# Fitting a nanobody to a DNA ligase BRCT domain

A surface that mixes hydrophobic and charged side chains poses a chemical problem: a binder must cover the nonpolar parts without stripping water from charges it cannot satisfy. Our target, the BRCT domain of DNA ligase from Desulfitobacterium hafniense, presents such a site, with glutamates, lysine and arginine among aliphatic and aromatic residues.

Target sequence: AKPQIFAGKSIVVTGSLQRWDRHYVETMIEEFGGKAASSVSKKTAFVVAGEKAGSKLAKAKELGIPVLSEEEFAELLP

Starting nanobody: AVQLQASGGGFVQPGGSLRLSCAASGFEVNNKQMGWFRQAPGKEREFVSSIHSNLGITNYADSVKGRFTISRDNSKNTVYLQMNSLRAEDTATYYCAKFTYSLLLGKSAYWGQGTQVTVSS

Modelled complex:
């Protein structure tokens, strides 16, 4: 069983990642108890952004939502 | 240069409490995955707790849930481990850690000198 480190947190993944594809990261988010959401809102805990992250990254910056690189996201994993 | 100083260990009776401190330099603790692990003589090092302060993410080993609380001080570059309801099996050297990841090296941790916690009658 995986620790539920993302319990209660809505997380958006966007852009092109280097190690993992977006779907795999979204699966990990849910395995650790989070919700992989499709859009950024004020309720979003953080965004994981790869290259060419487009409008979701812009929205995250507009709303002051923390933005993590793929490596910064990986640092959180057990 | 990254430096971590763990302190606050000591001798305490079962049921007692201690608060460990981890003062960091060379980086901001709030932006990093920080944590604690411990090692008793003859045992492998074990994860105790972790925190990412800016993201509000905490984790605890099952053996310490409900008894230990990890936190940070907003005005200091310091992470704390509040240890309540201590038991003999909590006796160990406790190490503060900064977790890192890179594509080349994978998951790793940096830690400094530990602080001894001894729980005994």
């Amino acid at each position: 069983a995986k620790p539920q480190i993302f319990a209660g947190k809505s997380i958006v993944v966007t852009g092109s990642l280097q190690r993992w594809d977006r779907h795999y990261v979204e699966t990990m988010i849910e395995e650790f108890g989070g919700k992989a959401a499709s859009s950024v809102s004020k309720k979003t805990a953080f965004v994981v952004a790869g290259e060419k992250a487009g409008s979701k990254l812009a929205k995250a910056k507009e709303l002051g939502i923390p933005v993590l690189s793929e490596e910064e996201f990986a640092e959180l994993l057990p | 240069a990254v430096q971590l100083q763990a302190s606050g260990g000591g001798f305490v009776q079962p049921g007692g409490s201690l608060r460990l401190s981890c003062a960091a330099s060379g980086f901001e603790v709030n932006n990093k995955q920080m944590g604690w692990f411990r090692q008793a003589p003859g045992k492998e090092r074990e994860f105790v707790s972790s925190i990412h302060s800016n993201l509000g993410i905490t984790n605890y080993a099952d053996s310490v849930k409900g008894r230990f609380t990890i936190s940070r001080d907003n005005s200091k570059n310091t992470v704390y481990l509040q240890m309540n309801s201590l038991r003999a099996e909590d006796t160990a050297t406790y190490y503060c850690a900064k977790f890192t990841y890179s594509l080349l090296l994978g998951k790793s941790a940096y830690w400094g000198q530990g602080t001894q916690v001894t729980v005994s009658s």

All structures and binding outcomes here are computed predictions, not assay results. Residues are numbered sequentially along each chain, without an antibody numbering scheme. Each candidate is made from, and compared with, the best design so far, called the current lead.

## 1. Tyrosine in place of Leu55

Predicted affinity with tyrosine in place of Leu55 turns out far lower. In the binder's CDR2 loop, Leu55 rests against a hydrophobic patch formed by target Phe46, Pro66, Leu68 and Leu76, while its backbone hydrogen-bonds to target Lys9. The variant has no reliable bound model, so we can only infer that the long, hydroxyl-tipped ring fits this patch poorly.

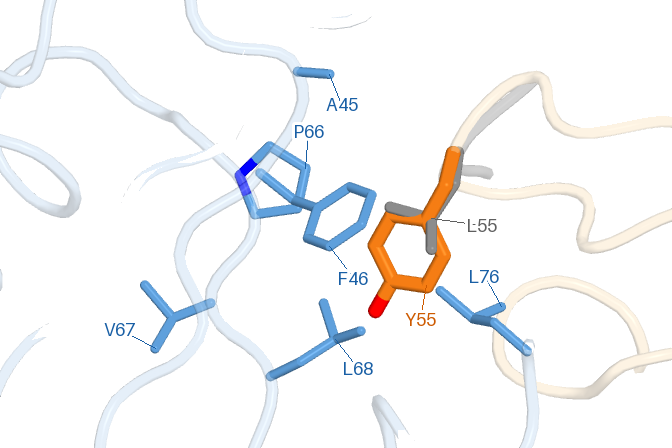
Tyrosine (orange) in place of Leu55 (gray), with target residues including Phe46, Pro66, Leu68 and Leu76 in blue. These views use one predicted model apiece and draw its polar contacts as dashes; the text goes by what most predictions agree on, which may be fewer bonds.

## 2. Leucine in place of Ile57

Introducing leucine in place of Ile57 decreases the binder's predicted affinity. This CDR2 isoleucine lies against target Ile5, Phe6 and Lys9, and the variant cannot be placed with confidence. The two side chains are isomers, which suggests that the position of the branch matters. The starting design remains the lead.

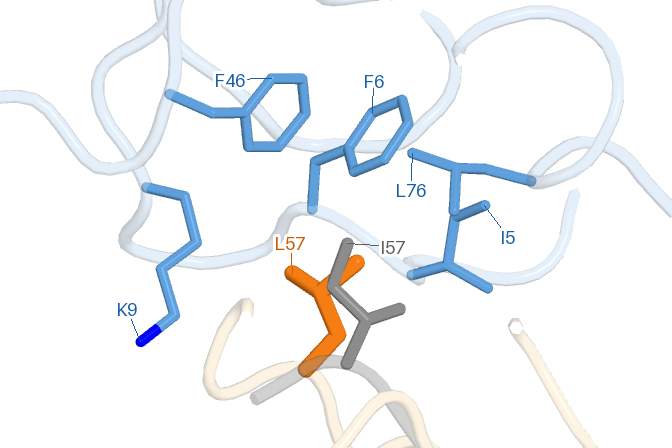
Leucine in place of Ile57, with target Ile5, Phe6, Lys9, Phe46 and Leu76.

## 3. Alanine in place of Gln33

Alanine in place of Gln33 is predicted to leave the nanobody a much weaker binder. From CDR1, Gln33 touches Glu75 and Leu76 on a target helix and hydrogen-bonds to the backbone of that leucine. Alanine has neither the reach nor the amide, a plausible cause, although how the variant sits is uncertain. Gln33 stays.

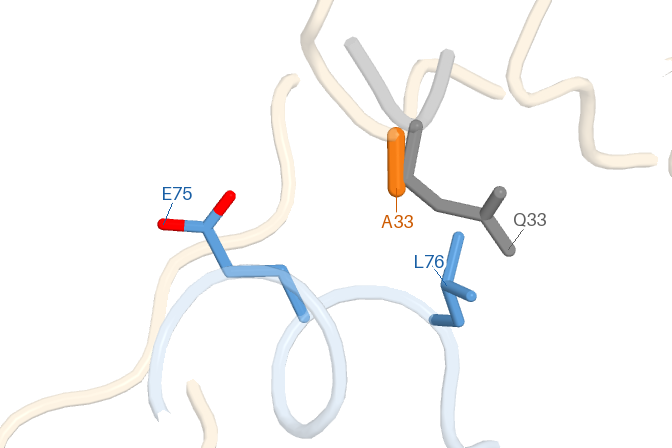
Alanine in place of Gln33, with target Glu75 and Leu76.

## 4. Serine in place of Asn59

The variant with serine in place of Asn59 is expected to bind far more weakly than the current lead. Asn59, in CDR2, leans on target Ile5. The shorter serine may fail to reach it, but no dependable complex emerges, and this modest contact does not explain so large a loss.

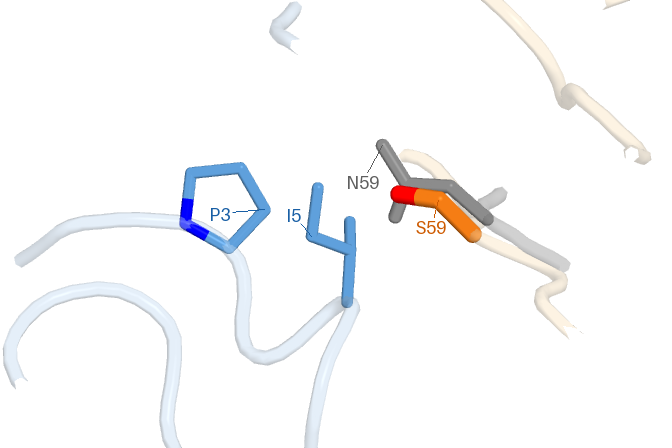
Serine in place of Asn59, with target Pro3 and Ile5.

## 5. Phenylalanine in place of Leu103

Computed affinity with phenylalanine in place of Leu103 turns out higher. In CDR3, the leucine contacts target Gln18, Arg19 and Glu71, and its backbone hydrogen-bonds to that glutamate. Phenylalanine keeps all of this and also reaches target Glu70. Its broad ring probably covers more of the methylene groups in these long polar side chains. This candidate becomes the current lead.

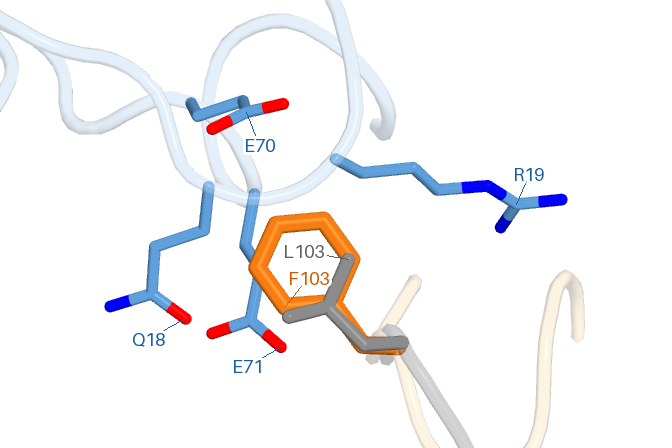
Phenylalanine in place of Leu103, with target Gln18, Arg19, Glu70 and Glu71.

## 6. Leucine in place of Ile57

Introducing leucine in place of Ile57, now alongside Phe103, decreases predicted affinity. In this lead, Ile57 touches target Ile5, Phe6, Lys9 and Leu76. Leucine gives up the Ile5 contact, and the backbone of binder Leu55 loses its hydrogen bond to target Lys9. A new salt bridge from binder Lys32 to target Glu75 apparently fails to compensate. Moving the branch seems to disturb the neighbouring loop, and Ile57 stays.

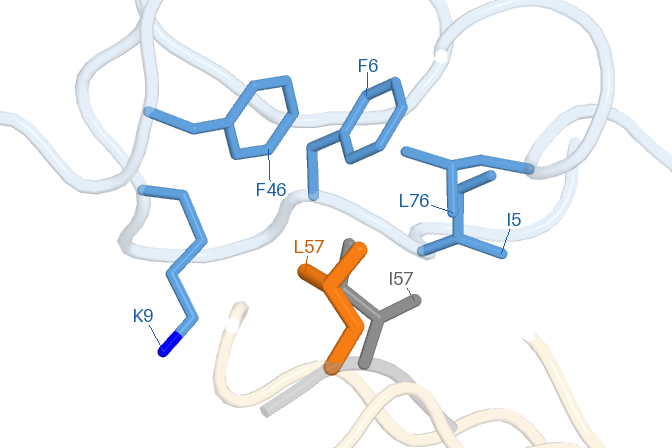
Leucine in place of Ile57, with target Ile5, Phe6, Lys9 and Leu76.

## 7. Isoleucine in place of Leu55

Isoleucine in place of Leu55 leaves the nanobody a far weaker binder in the prediction. Leucine fits against target Phe46, Pro66, Leu68 and Leu76, whereas the variant finds no convincing bound arrangement. Since both an isomer and the larger tyrosine fare badly, this patch appears to select for shape as well as hydrophobicity.

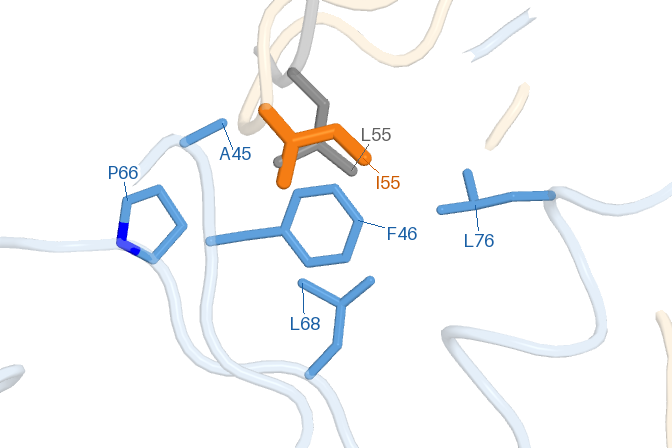
Isoleucine in place of Leu55, with target Phe46, Pro66, Leu68 and Leu76.

## 8. Phenylalanine in place of Tyr101

The variant with phenylalanine in place of Tyr101 is expected to show much weaker binding than the current lead. This CDR3 tyrosine hydrogen-bonds to target Arg19 and lies along target Glu71, Ala74 and Glu75. Phenylalanine retains only the Ala74 and Glu75 contacts.

The effects spread. Binder Leu55 loses its backbone bond to target Lys9, binder Ile57 trades target Leu76 for Phe46, and binder Phe103 trades target Gln18 for Trp20. The hydroxyl may therefore help set how the whole nanobody sits. Tyr101 stays.

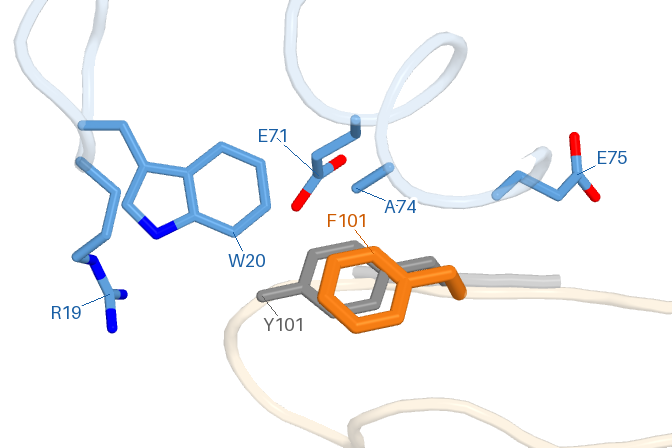
Phenylalanine in place of Tyr101, with target Arg19, Trp20, Glu71, Ala74 and Glu75.

## 9. Isoleucine in place of Leu55, leucine in place of Ile57

Predicted affinity with isoleucine in place of Leu55 and leucine in place of Ile57 turns out far lower. The original pair spans the target from the Phe46 patch to Ile5 and Phe6, while the swapped pair yields no trustworthy placement. Each mutation is unfavourable alone, and preserving the loop's overall composition brings no rescue.

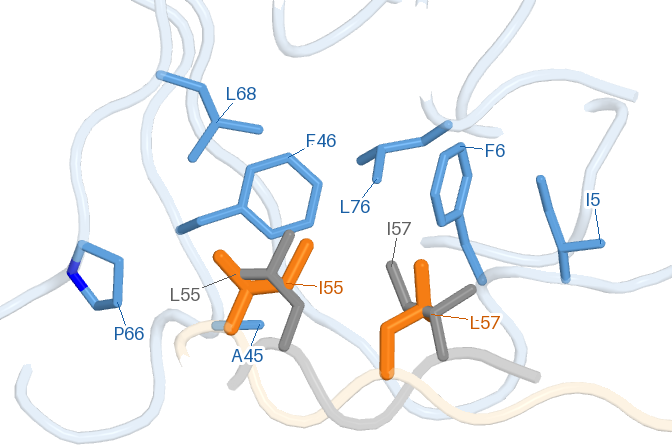
Isoleucine in place of Leu55 and leucine in place of Ile57, with target Ile5, Phe6, Phe46 and Leu76.

## 10. Aspartate in place of Gly56, isoleucine in place of Phe99

Introducing aspartate in place of Gly56 and isoleucine in place of Phe99 increases predicted affinity. In CDR2, residue 56 keeps its backbone hydrogen bond to target Lys9. In CDR3, residue 99 only grazes target Glu75, before and after.

These contacts do not explain the gain. A carboxylate near lysine could be electrostatically helpful, but no salt bridge is seen, and neither mutation is tested alone. Both pass into the new lead.

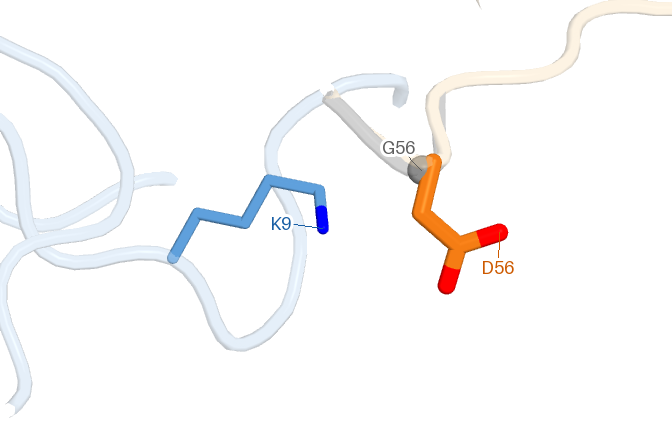
Aspartate in place of Gly56, with target Lys9.

## 11. Isoleucine in place of Leu55, leucine in place of Phe103

Isoleucine in place of Leu55 with leucine in place of Phe103 is predicted to leave a much weaker binder. The mutations alter both the contact with the target's Phe46 patch and the one with its Gln18, Arg19, Glu70 and Glu71, and the resulting geometry is uncertain. Candidates 5 and 7 suggest that both could contribute, though their shares cannot be separated here.

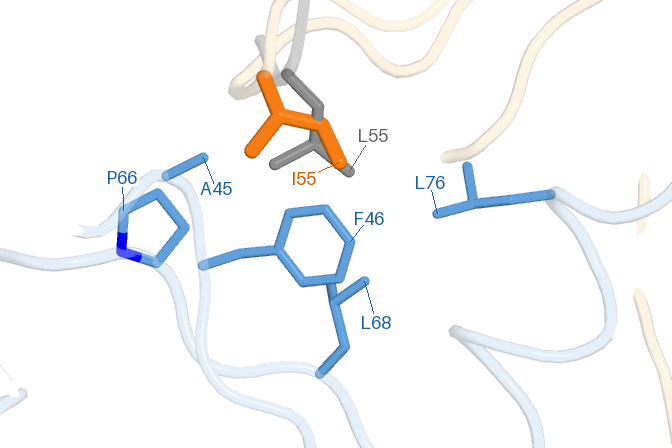
Isoleucine in place of Leu55, with target Ala45, Phe46, Pro66, Leu68 and Leu76.

## 12. Leucine in place of Gln33

The variant with leucine in place of Gln33 is expected to bind far more weakly than the current lead. Here Gln33 still touches target Glu75 and Leu76, although its earlier hydrogen bond is absent. Leucine, like alanine, gives no credible complex. Nonpolar bulk seems a poor substitute for a slender, polar-tipped side chain beside the glutamate.

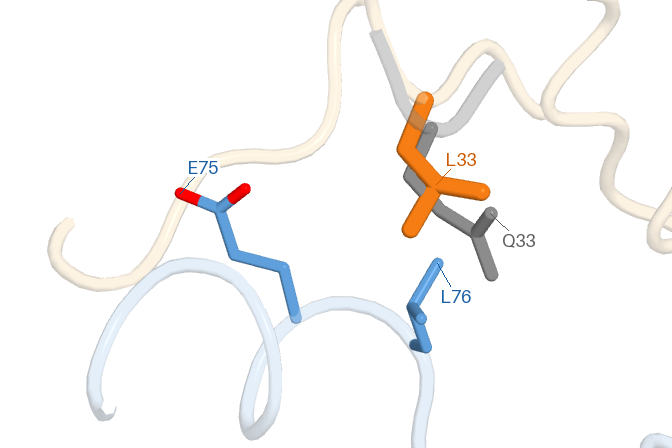
Leucine in place of Gln33, with target Glu75 and Leu76.

## 13. Aspartate in place of Ser102

Modelled affinity with aspartate in place of Ser102 turns out far lower. The CDR3 serine merely brushes target Glu71, and the variant's position on the target is unresolved. Repulsion between carboxylates is a reasonable inference: even a residue with little contact can lie too near an acidic helix to accept a negative charge.

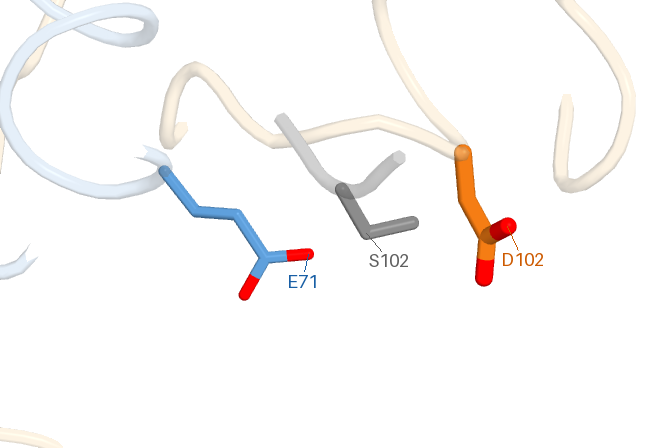
Aspartate in place of Ser102, laid onto the earlier design's pose, with target Glu71.

## 14. Phenylalanine in place of Tyr101

Introducing phenylalanine in place of Tyr101, now alongside Asp56 and Ile99, sharply decreases predicted affinity. In this lead, the tyrosine contacts target Glu71, Ala74 and Glu75, with a backbone hydrogen bond to the last. The variant cannot be positioned reliably. Because this lead lacks the tyrosine's bond to target Arg19, that bond alone cannot explain the preference. The hydroxyl may simply suit these polar surroundings.

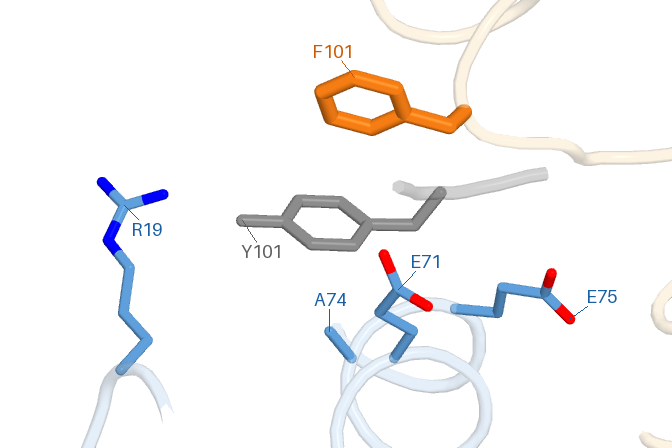
Phenylalanine in place of Tyr101, laid onto the earlier design's pose, with target Arg19, Glu71, Ala74 and Glu75.

## 15. Valine in place of Ile57, phenylalanine in place of Asn59

Valine in place of Ile57 with phenylalanine in place of Asn59 is computed to leave a far weaker binder. Both original residues touch target Ile5, and the isoleucine also meets target Phe6 and Lys9. Valine might leave a gap, or phenylalanine might crowd the site. Without a dependable structure or separate variants, neither can take the blame.

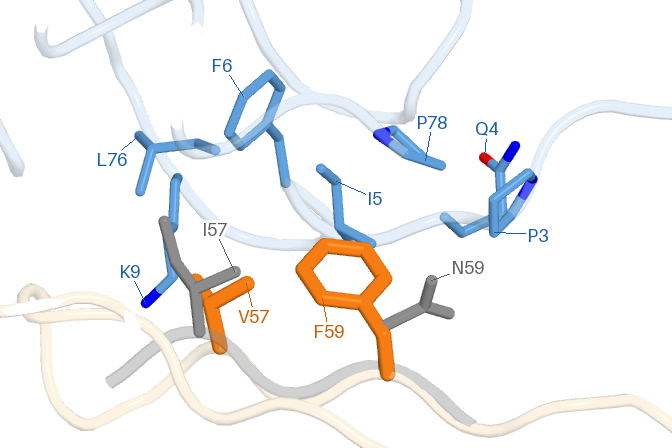
Valine in place of Ile57 and phenylalanine in place of Asn59, laid onto the earlier design's pose, with target Pro3, Ile5, Phe6 and Lys9.

## 16. Leucine in place of Ile57

The variant with leucine in place of Ile57, this time beside Asp56, is expected to show far weaker binding than the current lead. Isoleucine's contacts with target Ile5, Phe6 and Lys9 give way to an ill-defined complex. The same preference across different leads supports the inference that this spot suits isoleucine's shape.

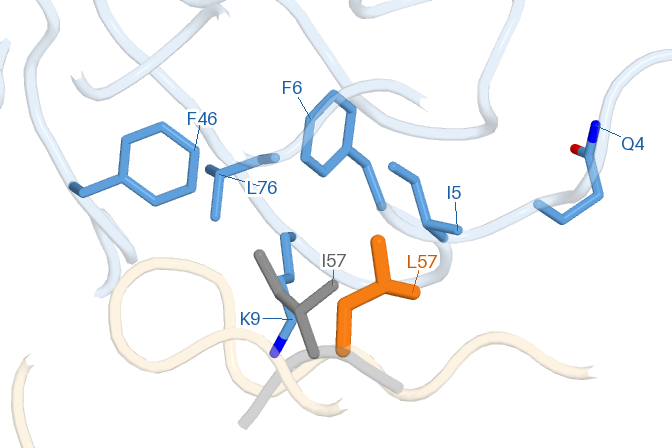
Leucine in place of Ile57, laid onto the earlier design's pose, with target Ile5, Phe6 and Lys9.

## 17. Phenylalanine in place of His52

Predicted affinity with phenylalanine in place of His52 turns out much lower. This CDR2 histidine sits against target Leu76, and the variant has no well-supported binding mode. A nonpolar neighbour should suit phenylalanine, so the contact alone offers no explanation. Histidine's smaller size or polar nitrogens may matter.

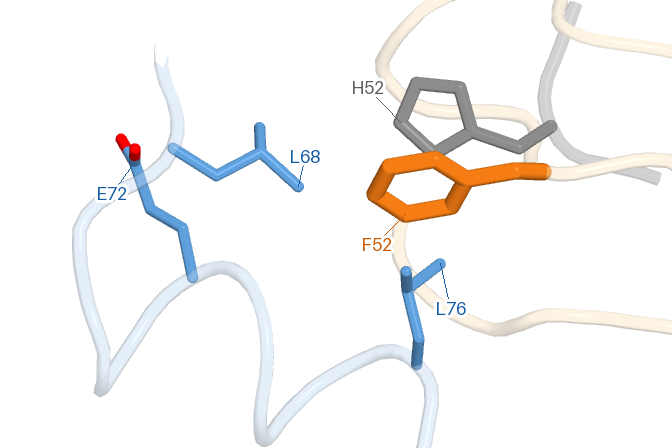
Phenylalanine in place of His52, with target Leu68, Glu72 and Leu76.

## 18. Glutamine in place of Asn54

Introducing glutamine in place of Asn54 increases predicted affinity. The CDR2 asparagine makes no consistent contact with the target, whereas glutamine rests on target Pro66, part of the patch that binder Leu55 covers. The extra methylene probably supplies the reach while preserving the polar amide. This candidate becomes the lead.

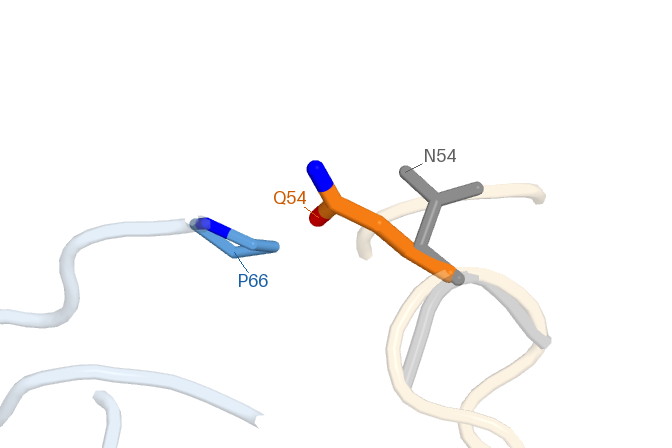
Glutamine in place of Asn54, with target Pro66.

## What this target wants from a binder

The best design overall is candidate 18, which carries Gln54, Asp56, Ile99 and Phe103. It is predicted to bind far better than the starting nanobody, and its interface is modelled with confidence.

Final sequence: AVQLQASGGGFVQPGGSLRLSCAASGFEVNNKQMGWFRQAPGKEREFVSSIHSQLDITNYADSVKGRFTISRDNSKNTVYLQMNSLRAEDTATYYCAKITYSFLLGKSAYWGQGTQVTVSS

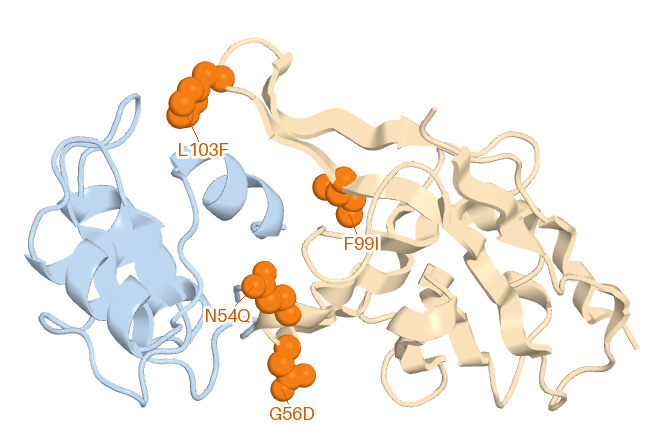
The whole final complex, with the target pale blue, the binder pale orange and the side chains that differ from the start as orange spheres.

In CDR2, the predictions favor precisely shaped aliphatic side chains: leucine at 55 for target Phe46, Pro66, Leu68 and Leu76, and isoleucine at 57 for target Ile5, Phe6 and Lys9. The binder's backbone at 55 and 56 hydrogen-bonds to that lysine. Around this core they favor polar residues that also pack, namely binder Gln33, His52, Gln54 and Asn59. Binder Asp56 and Ile99 are supported only as a pair.

In CDR3, they favor aromatic rings along the target's acidic helix, with tyrosine at 101 and phenylalanine at 103. Binder Lys107 hydrogen-bonds to the backbone of target Ala74, Glu75 and Leu77, although no candidate tests its importance.

The predictions argue against interchanging leucine and isoleucine at binder positions 55 and 57, placing tyrosine at 55 or phenylalanine at 52, making 33 nonpolar, shortening 59 to serine, removing the hydroxyl at 101, or adding negative charge at 102. They favor keeping the core's shape and extending contact modestly at its edges.